Substitutions in a nanobody against a YbaB/EbfC family protein

The starting design is a 113-residue nanobody modelled against a YbaB/EbfC family DNA-binding protein from Actinomadura logoneensis. All structures and outcomes here come from computation, and none is measured in an experiment.

Target sequence: MGMGDLDEAANRMSIIEDQVTEYTNRLDSAFALVSSSFFVGEIGDGLGTVVINGAGDLVEVNFAPERVCETRAQELSEKLMAALASARAEKFERLRGDLKRAAREIIF

Starting nanobody: EVQLVESGGGVVQPGGSLRLSCVASRIISSIDIMAWYRQTPGNQRDWLATILRSGLTNYADSVKGRFTVSRDNAKNTVYLQMNSLRPEDTALYYCRDQTHNYWGQGTLVTVSS

Structure prediction before any mutation:
């Protein structure tokens, strides 16, 4: 065992640590971007929109009041839940895409 | 369908302030999510700030405390107030109707001594 072998091993470890740090930073950035974003779901038949934050919390509901007044409560409830599901699906797909991009290791 | 026009960019010294404006061709009260981005040459656009129809806001960590987004429905305008500017804030600044995915053409901000 020579001193040069220990120096080379330390250098390789340092390079690996830098690569892991870069990968982790890219993943953290993808999560942070989604966490600070908002996502919209359309309430069907032009009734309005819902907005969720990155945690998935409902933060805004925007109704078209004239259309809402003409809609049965049960129908509105069902369309609201579908809009919320749509916004959450958009959030998931954005996160999935961002994580895939952050996880790419090959550069050609 | 929606046209967005940014203005207010210019040259400013470090530590200075600028207020950017984004005028929309449609009533902004009907746009759920408006956002500001910036871009340096050779890089992707970076998100900076978002404002919802209700006035709820969120900011990127890099600008939090220095930048403030606001909206004025009467003037059909979204603003980005930029304080304590640094050379690294030099970029082309865009507003975005995130609800309908429309972008403005950008306004250039240069921070240099």
């Amino acid at each position: 065992m020579g001193m040069g072998d220990l120096d080379e091993a330390a250098n390789r470890m340092s390079i690996i640590e830098d690569q892991v740090t870069e990968y982790t930073n890219r993943l953290d950035s993808a999560f942070a971007l989604v966490s600070s974003s908002f996502f919209v779901g359309e309430i069907g038949d032009g009734l309005g929109t819902v907005v969720i934050n990155g945690a998935g919390d409902l933060v805004e509901v925007n109704f078209a009041p004239e259309r809402v007044c003409e809609t049965r409560a049960q129908e509105l409830s069902e369309k609201l839940m579908a809009a919320l599901a749509s916004a959450r699906a958009e959030k998931f797909e954005r996160l999935r895409g961002d994580l895939k991009r952050a996880a790419r290791e090959i550069i050609f | 369908e929606v046209q967005l026009v940014e203005s207010g960019g210019g040259v400013v010294q470090p530590g200075g302030s600028l207020r950017l404006s984004c005028v929309a061709s449609r009533i902004i009260s009907s746009i759920d999510i408006m956002a500001w981005y910036r871009q340096t040459p050779g890089n992707q656009r970076d998100w900076l700030a978002t404002i919802l129809r209700s006035g709820l806001t969120n900011y990127a960590d890099s600008v939090k405390g220095r930048f403030t987004v606001s909206r004025d429905n009467a003037k059909n305008t979204v603003y980005l107030q930029m304080n304590s500017l640094r050379p690294e804030d030099t970029a082309l600044y865009y507003c975005r109707d995130q609800t309908h995915n429309y972008w403005g053409q950008g306004t250039l901000v240069t921070v240099s001594s």

Numbering is sequential along each chain, with no antibody scheme. The nanobody gathers around target loop residue F38, touching it with I33 of CDR1 and T50, L52, L56 and N58 of CDR2, while Q98 of CDR3 hydrogen-bonds to its backbone. On one side, CDR1 and CDR2 reach target strand residues V40, V51, V59, E60 and N62. On the other, framework W47 rests against target helix residues L33 and S36. Each candidate makes substitutions in the baseline, the best nanobody so far.

Candidate 1. D32E lengthens a CDR1 aspartate that hydrogen-bonds to target T49 and N62. The substitution is computed to be unfavorable, and the nanobody is no longer placed reliably. Since the charge is unchanged, the extra reach may suit these polar partners poorly.

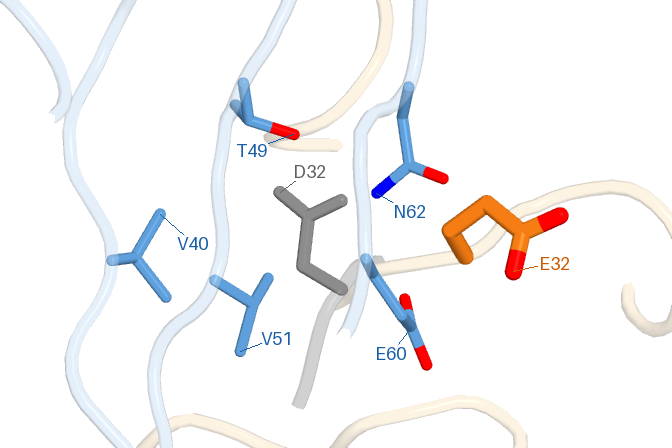
D32E near target T49 and N62, with the old side chain gray, the new one orange and target residues blue. Dashes in these pictures mark polar contacts in a single prediction; the text follows the consensus of the predictions, so the two can differ.

Candidate 2. L56W replaces a CDR2 leucine lying against target F38 and V59. This is computed to be favorable and becomes the baseline. The tryptophan keeps both contacts and adds target E60, so its broader surface probably covers the strand better. The pose also shifts: framework Y37 meets target L33 and S36, while binder D32 loses its hydrogen bonds and binder W47 leaves target L33.

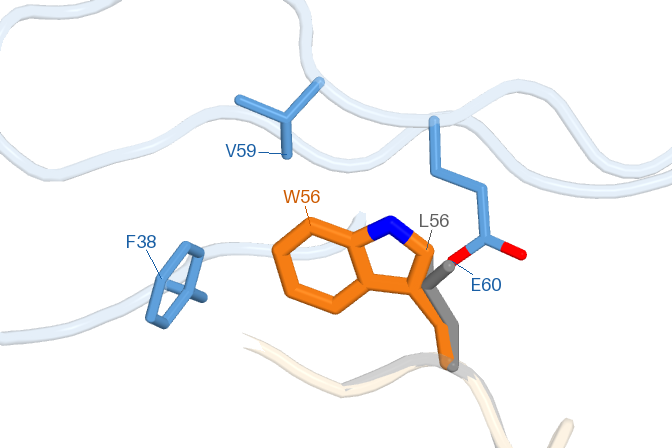
L56W beside target F38, V59 and E60, with the old binder laid onto the new pose.

Candidate 3. I33M, L52Y and N58I alter CDR1 and CDR2 together. In the baseline, I33 touches target F38 and V40, L52 touches target V51, and N58 touches target F38. The set is computed to be strongly unfavorable, leaving no dependable pose. Crowding of the hydrophobic patch is plausible, though no single substitution can be blamed.

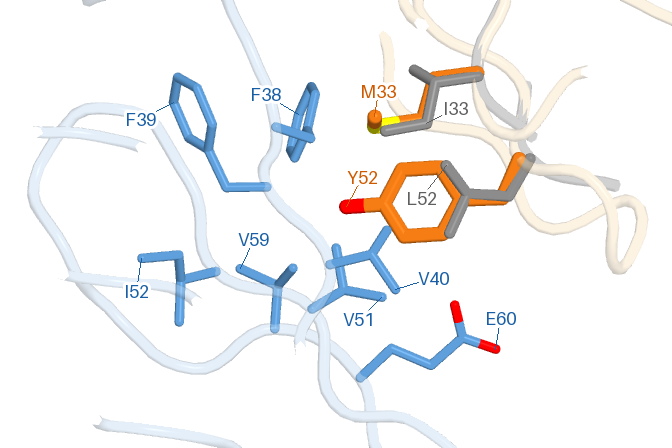
L52Y and I33M near target F38, V40 and V51, with the variant laid onto the earlier pose.

Candidate 4. W56R and N58L replace the tryptophan covering target F38, V59 and E60 and the asparagine against F38. The pair is computed to be roughly neutral, so the baseline stays. R56 hydrogen-bonds to the backbone of target V59, and L58 keeps the contact with target F38. The new bond may offset the lost ring packing.

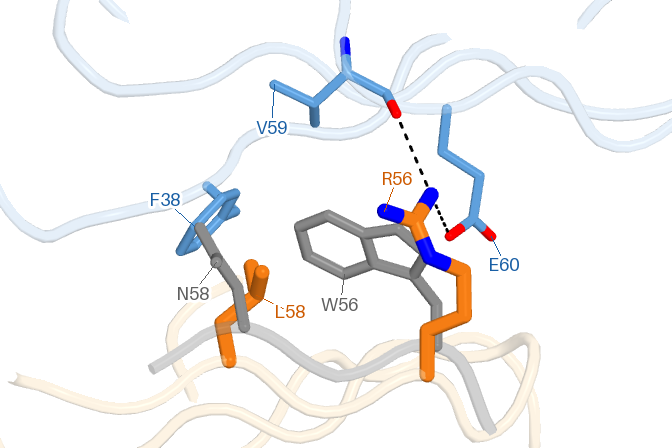
W56R and N58L with target F38, V59 and E60.

Candidate 5. T50H, L52Y and W56F place new rings along CDR2, where T50 meets target F38, L52 meets target V51, and W56 spans target F38, V59 and E60. The result is computed to be strongly unfavorable. No reliable complex emerges, perhaps because positions 50 and 52 lack room for rings.

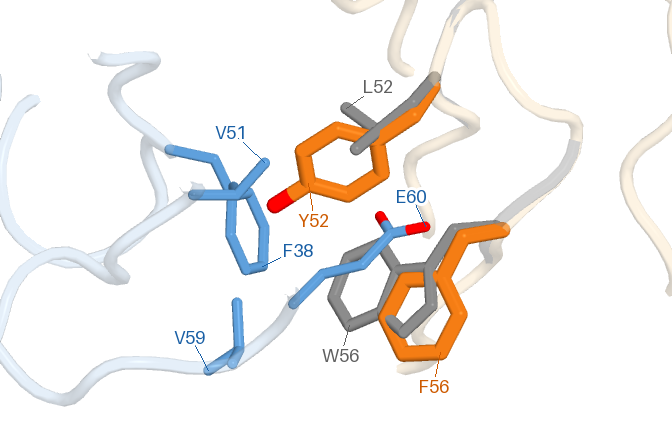
W56F and L52Y near target F38, V51 and V59, with the variant laid onto the earlier pose.

Candidate 6. L52Y, S54M and Q98V change the leucine on target V51, the serine bonded to target E60, and the glutamine that touches target S37 and bonds to F38 and R94. Together they are computed to be strongly unfavorable, and the placement becomes uncertain. Lost side-chain hydrogen bonds could contribute, as could the recurring tyrosine.

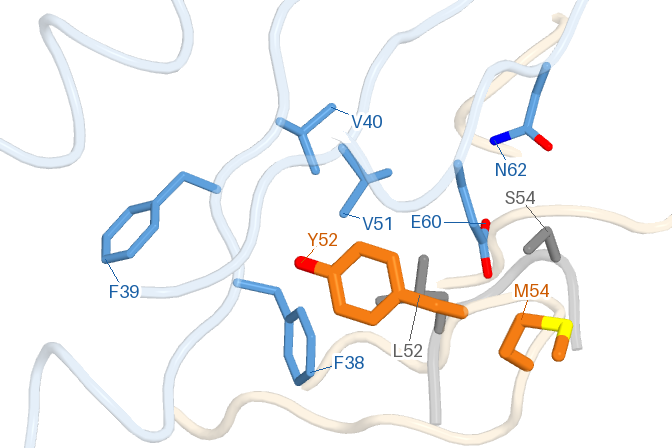
L52Y and S54M with target F38, V51, E60 and N62.

Candidate 7. S54Q and N101D replace the CDR2 serine bonded to target E60 and a CDR3 asparagine that only grazes target L33 and R94. The pair is computed to be favorable, and both carry forward. Q54 has no persistent contact, while binder D101 forms a salt bridge with target R94, despite sitting near the like charge of target D98. The bridge is a plausible source of the gain, but neither substitution is tested alone.

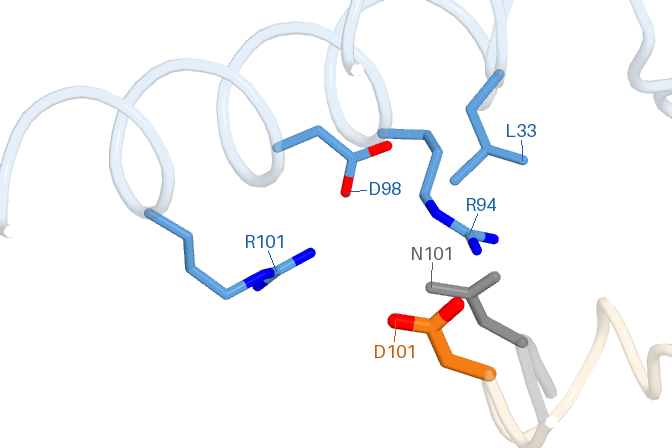
N101D with target L33, R94, D98 and R101.

Candidate 8. Q98D shortens and charges the CDR3 residue that rests on target S37, bonds to the backbone of target F38 and uses its own backbone to bond to target R94. It is computed to be strongly unfavorable. The nanobody adopts a different pose in which the aspartate has no lasting contact. In this setting, the shorter side chain may be unable to hold the target loop.

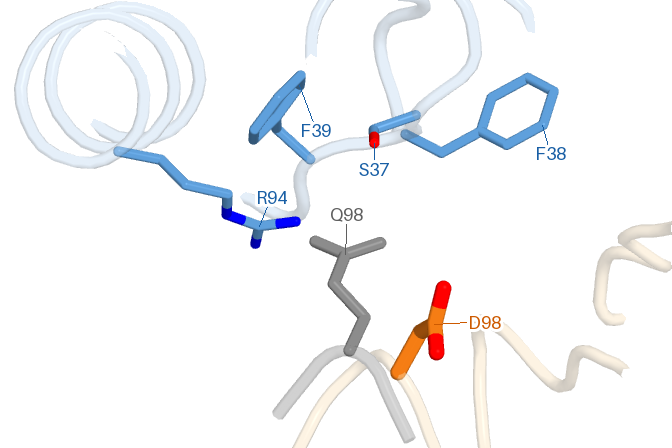
Q98D with target S37, F38, F39 and R94.

Candidate 9. W56N, R96N and Q98I span CDR2 and CDR3. W56 now covers target F38, V51, V59 and E60, R96 touches target L33 and bonds to S37, and Q98 holds the target loop. The combination is computed to be strongly unfavorable, with no trustworthy pose. Removing packing surface and polar anchors together probably leaves too little to orient the nanobody.

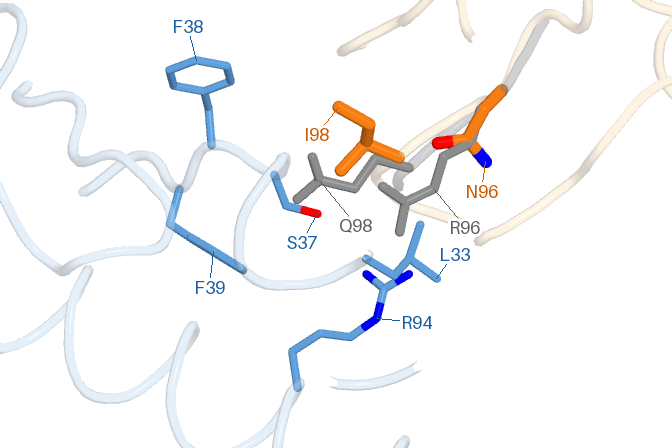
Q98I and R96N near target L33, S37, F38 and R94, with the variant laid onto the earlier pose.

Candidate 10. W56R, N58F and Q98D replace the tryptophan on the target strands, the asparagine on target F38 and the glutamine at target S37, F38 and R94. This set is computed to be favorable and becomes the baseline. R56 bonds to the backbone of target V59, and F58 lies against target F38 and V59. Binder D98 keeps the glutamine's contacts and adds a salt bridge to target R94, while framework Q44 gains a bond to target S29. Since Q98D alone is strongly unfavorable, the CDR2 changes may support a pose in which aspartate can reach its partners.

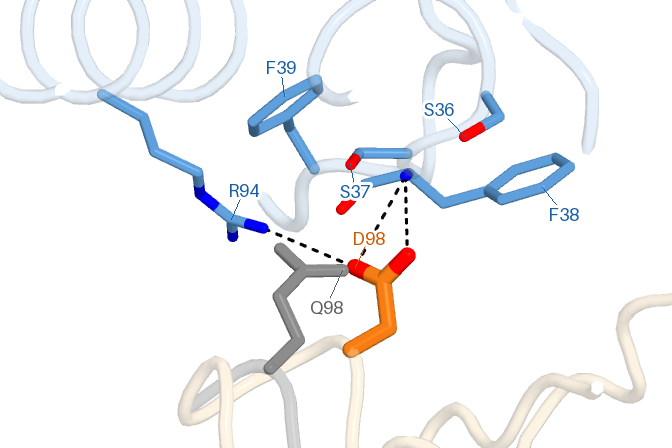
Q98D with target S36, S37, F38 and R94.

Candidate 11. I33L and F58H alter two binder residues touching target F38, the second of which also meets target V59. They are computed to be strongly unfavorable. Both keep their contacts and the leucine adds target V40, but binder R56 loses its bond to the V59 backbone. Histidine's polarity may suit this patch poorly, though the contacts hardly explain so large a drop.

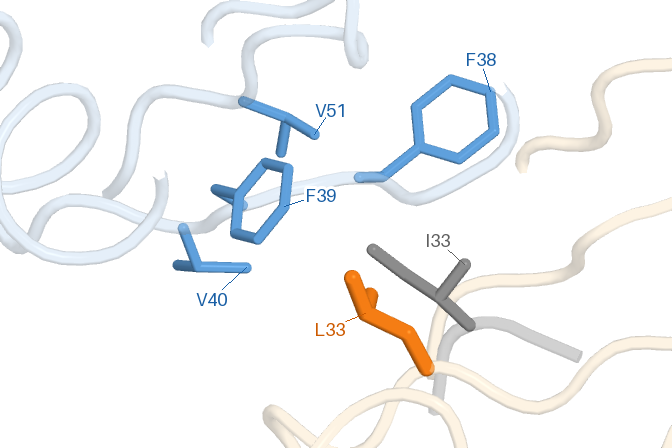
I33L with target F38, V40 and V51.

Candidate 12. T50M and L52H replace the threonine against target F38 and the leucine now nestled among target F38, V51 and E60. The pair is computed to be strongly unfavorable, and the complex cannot be placed with confidence. A longer chain beside a polar ring may disrupt the close fit around F38.

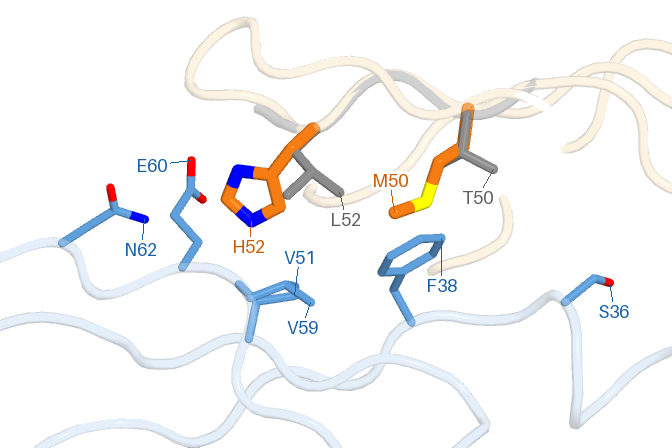
L52H and T50M near target F38, V51 and E60, with the variant laid onto the earlier pose.

Candidate 13. L52Y alone changes that same leucine on target F38, V51 and E60. It is computed to be strongly unfavorable, again without a reliable pose. Tyrosine is probably too bulky or too polar for this site. That could also account for candidates 3, 5 and 6, although it does not clear their other substitutions.

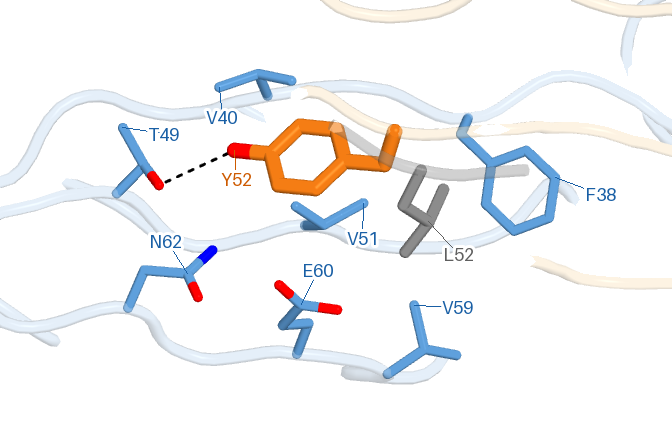
L52Y with target F38, V40, V51 and E60.

Candidate 14. F58P, R96E and D101R remove the ring on target F38 and V59 and reverse two CDR3 charges, one at target L33 and S37, the other near target D98. The outcome is computed to be strongly unfavorable. P58 retains only target F38, and E96 merely brushes target L33. Binder R101 bonds to target S37 and pairs with target D98, but also approaches the positive target R94 and R101. Repulsion and lost packing may outweigh the new bonds.

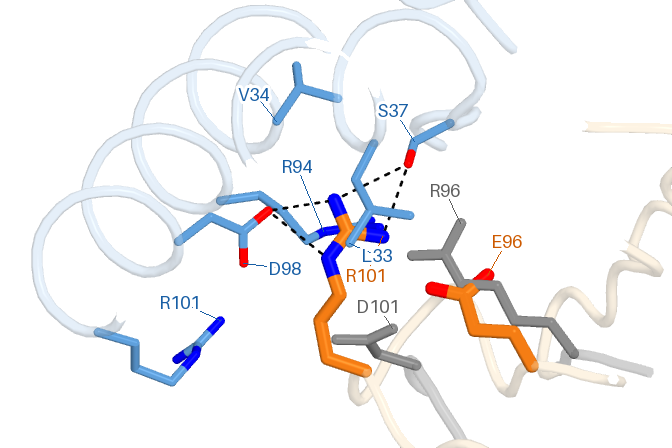
D101R and R96E with target L33, S37, R94, D98 and R101.

Candidate 15. T50L, L52V and D98N reshape the CDR2 contacts with target F38 and V51 and neutralize the aspartate paired with target R94. This candidate is computed to be strongly unfavorable and has no settled placement. Altered packing, the missing charge or both could be responsible.

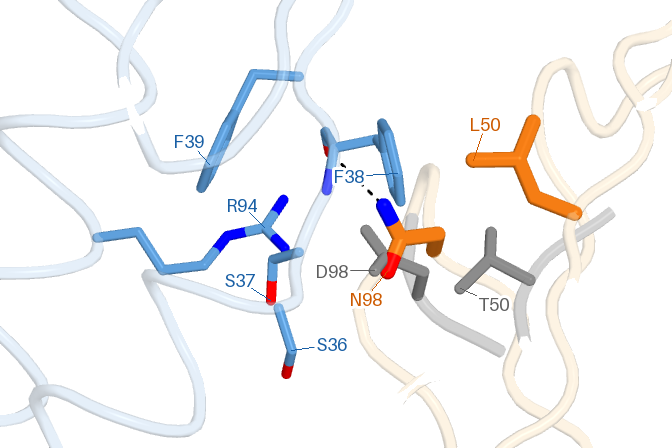
D98N and T50L with target S37, F38 and R94.

Candidate 16. R56W puts tryptophan back in place of the arginine bonded to the backbone of target V59. The substitution is computed to be unfavorable. Tryptophan now only skims target V59 and E60, unlike in candidate 2. Its value seems to depend on its neighbors, and binder F58 may occupy some of the surface it needs.

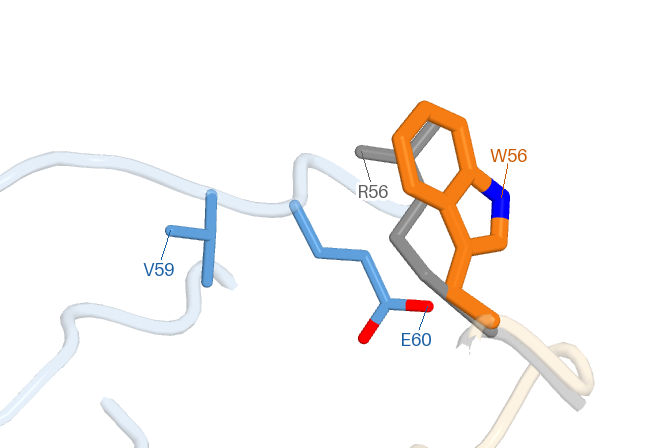
R56W with target V59 and E60.

Candidate 17. I33F, Q54Y and R96L replace the isoleucine on target F38, a glutamine loosely near target E60 and N62, and the arginine at target L33 and S37. They are computed to be strongly unfavorable. F33 stays on target F38 and Y54 meets target N62, but L96 scarcely reaches target L33. Binder D98 also loses its loop contacts and salt bridge, which suggests that new contacts elsewhere cannot make up for a disturbed CDR3.

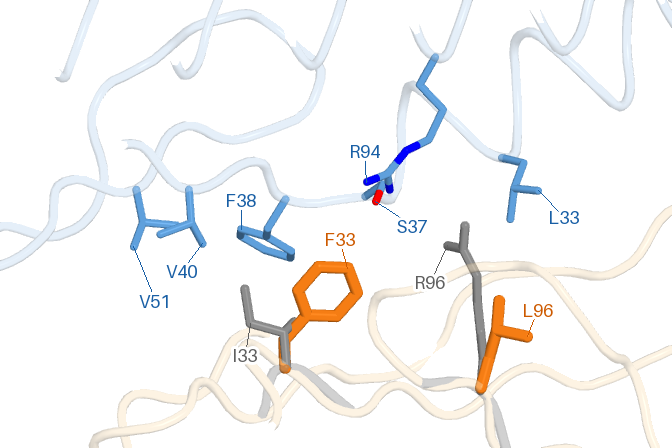
I33F and R96L with target L33, S37, F38 and R94.

Candidate 18. F58Y and D98E add a hydroxyl to the ring on target F38 and V59 and lengthen the aspartate paired with target R94. The pair is computed to be strongly unfavorable. E98 keeps the hydrogen bonds but lacks the salt bridge, Y58 loses target V59, and binder R56 loses its bond there too. Even conservative changes appear to upset the geometry.

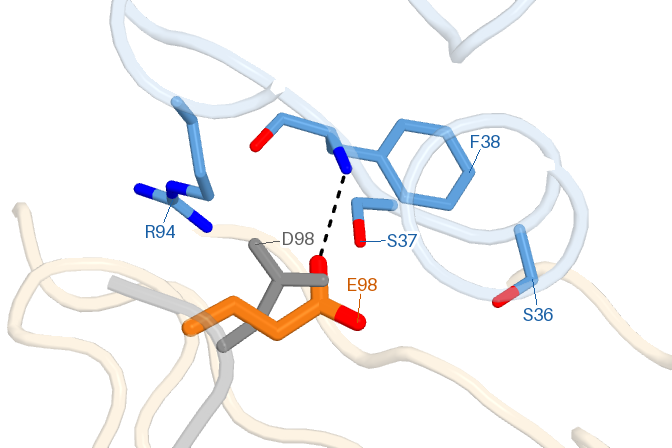
D98E with target S36, S37, F38 and R94.

Candidate 19. F58N and D98E return asparagine to the position against target F38 and V59 and again lengthen the aspartate at target S37, F38 and R94. This is computed to be unfavorable. N58 touches target F38 and bonds to the S36 backbone, while E98 has no stable contact. The pose shifts, restoring the starting bonds of binder D32 and pulling binder Y37 off the target helix. Recovering part of the starting arrangement may explain why the penalty is milder than in candidate 18.

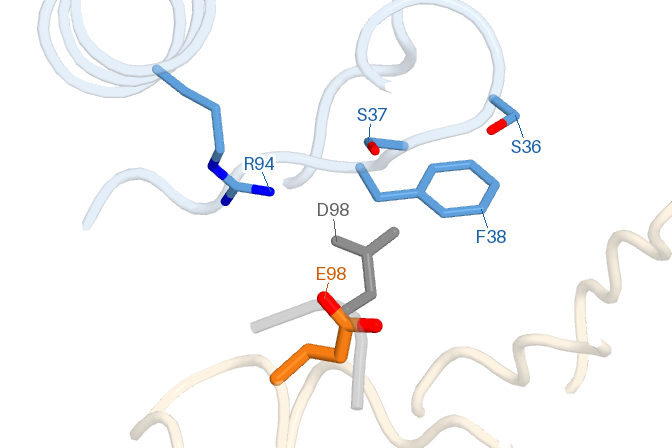
D98E beside target S36, S37, F38 and R94.

The best design is candidate 10, which carries S54Q, L56R, N58F, Q98D and N101D relative to the start. It is computed to be far more favorable than the starting nanobody, although its predicted interface is only moderately confident.

Final nanobody: EVQLVESGGGVVQPGGSLRLSCVASRIISSIDIMAWYRQTPGNQRDWLATILRQGRTFYADSVKGRFTVSRDNAKNTVYLQMNSLRPEDTALYYCRDDTHDYWGQGTLVTVSS

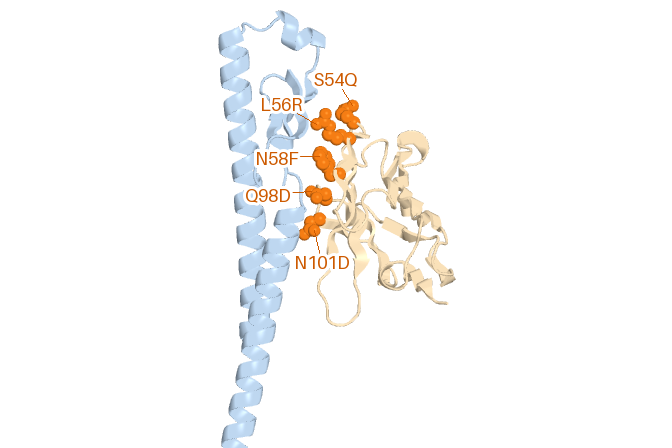
The final complex, with the target pale blue, the binder pale orange and side chains that differ from the start as orange spheres.

The predictions favor a binder that fits closely around target F38 and the neighboring V51 and V59. Binder I33, T50 and L52 supply compact side chains there, and F58 adds a nonpolar ring. Alongside F58, position 56 is better served by an arginine bonded to the target V59 backbone than by tryptophan. Framework Y37, Q44, W47 and W103 extend the interface along the target helix at S29, L33 and S36.

In CDR3, the predictions favor an arginine at 96 bonded to target S37, and an aspartate at 98 that holds the target F38 backbone and pairs with target R94. That aspartate is favored only in the company of binder R56 and F58. Binder Q54 and D101 are favorable as a pair, although the salt bridge from D101 does not persist in the final model.

The clearest thing to avoid is tyrosine at binder position 52. The predictions also disfavor glutamate at 32 in the starting design, along with combinations that enlarge position 50, remove R96, swap F58 for a polar residue or proline, or lengthen or neutralize binder D98. Those combinations do not isolate individual effects, so each side chain is best judged together with its neighbors.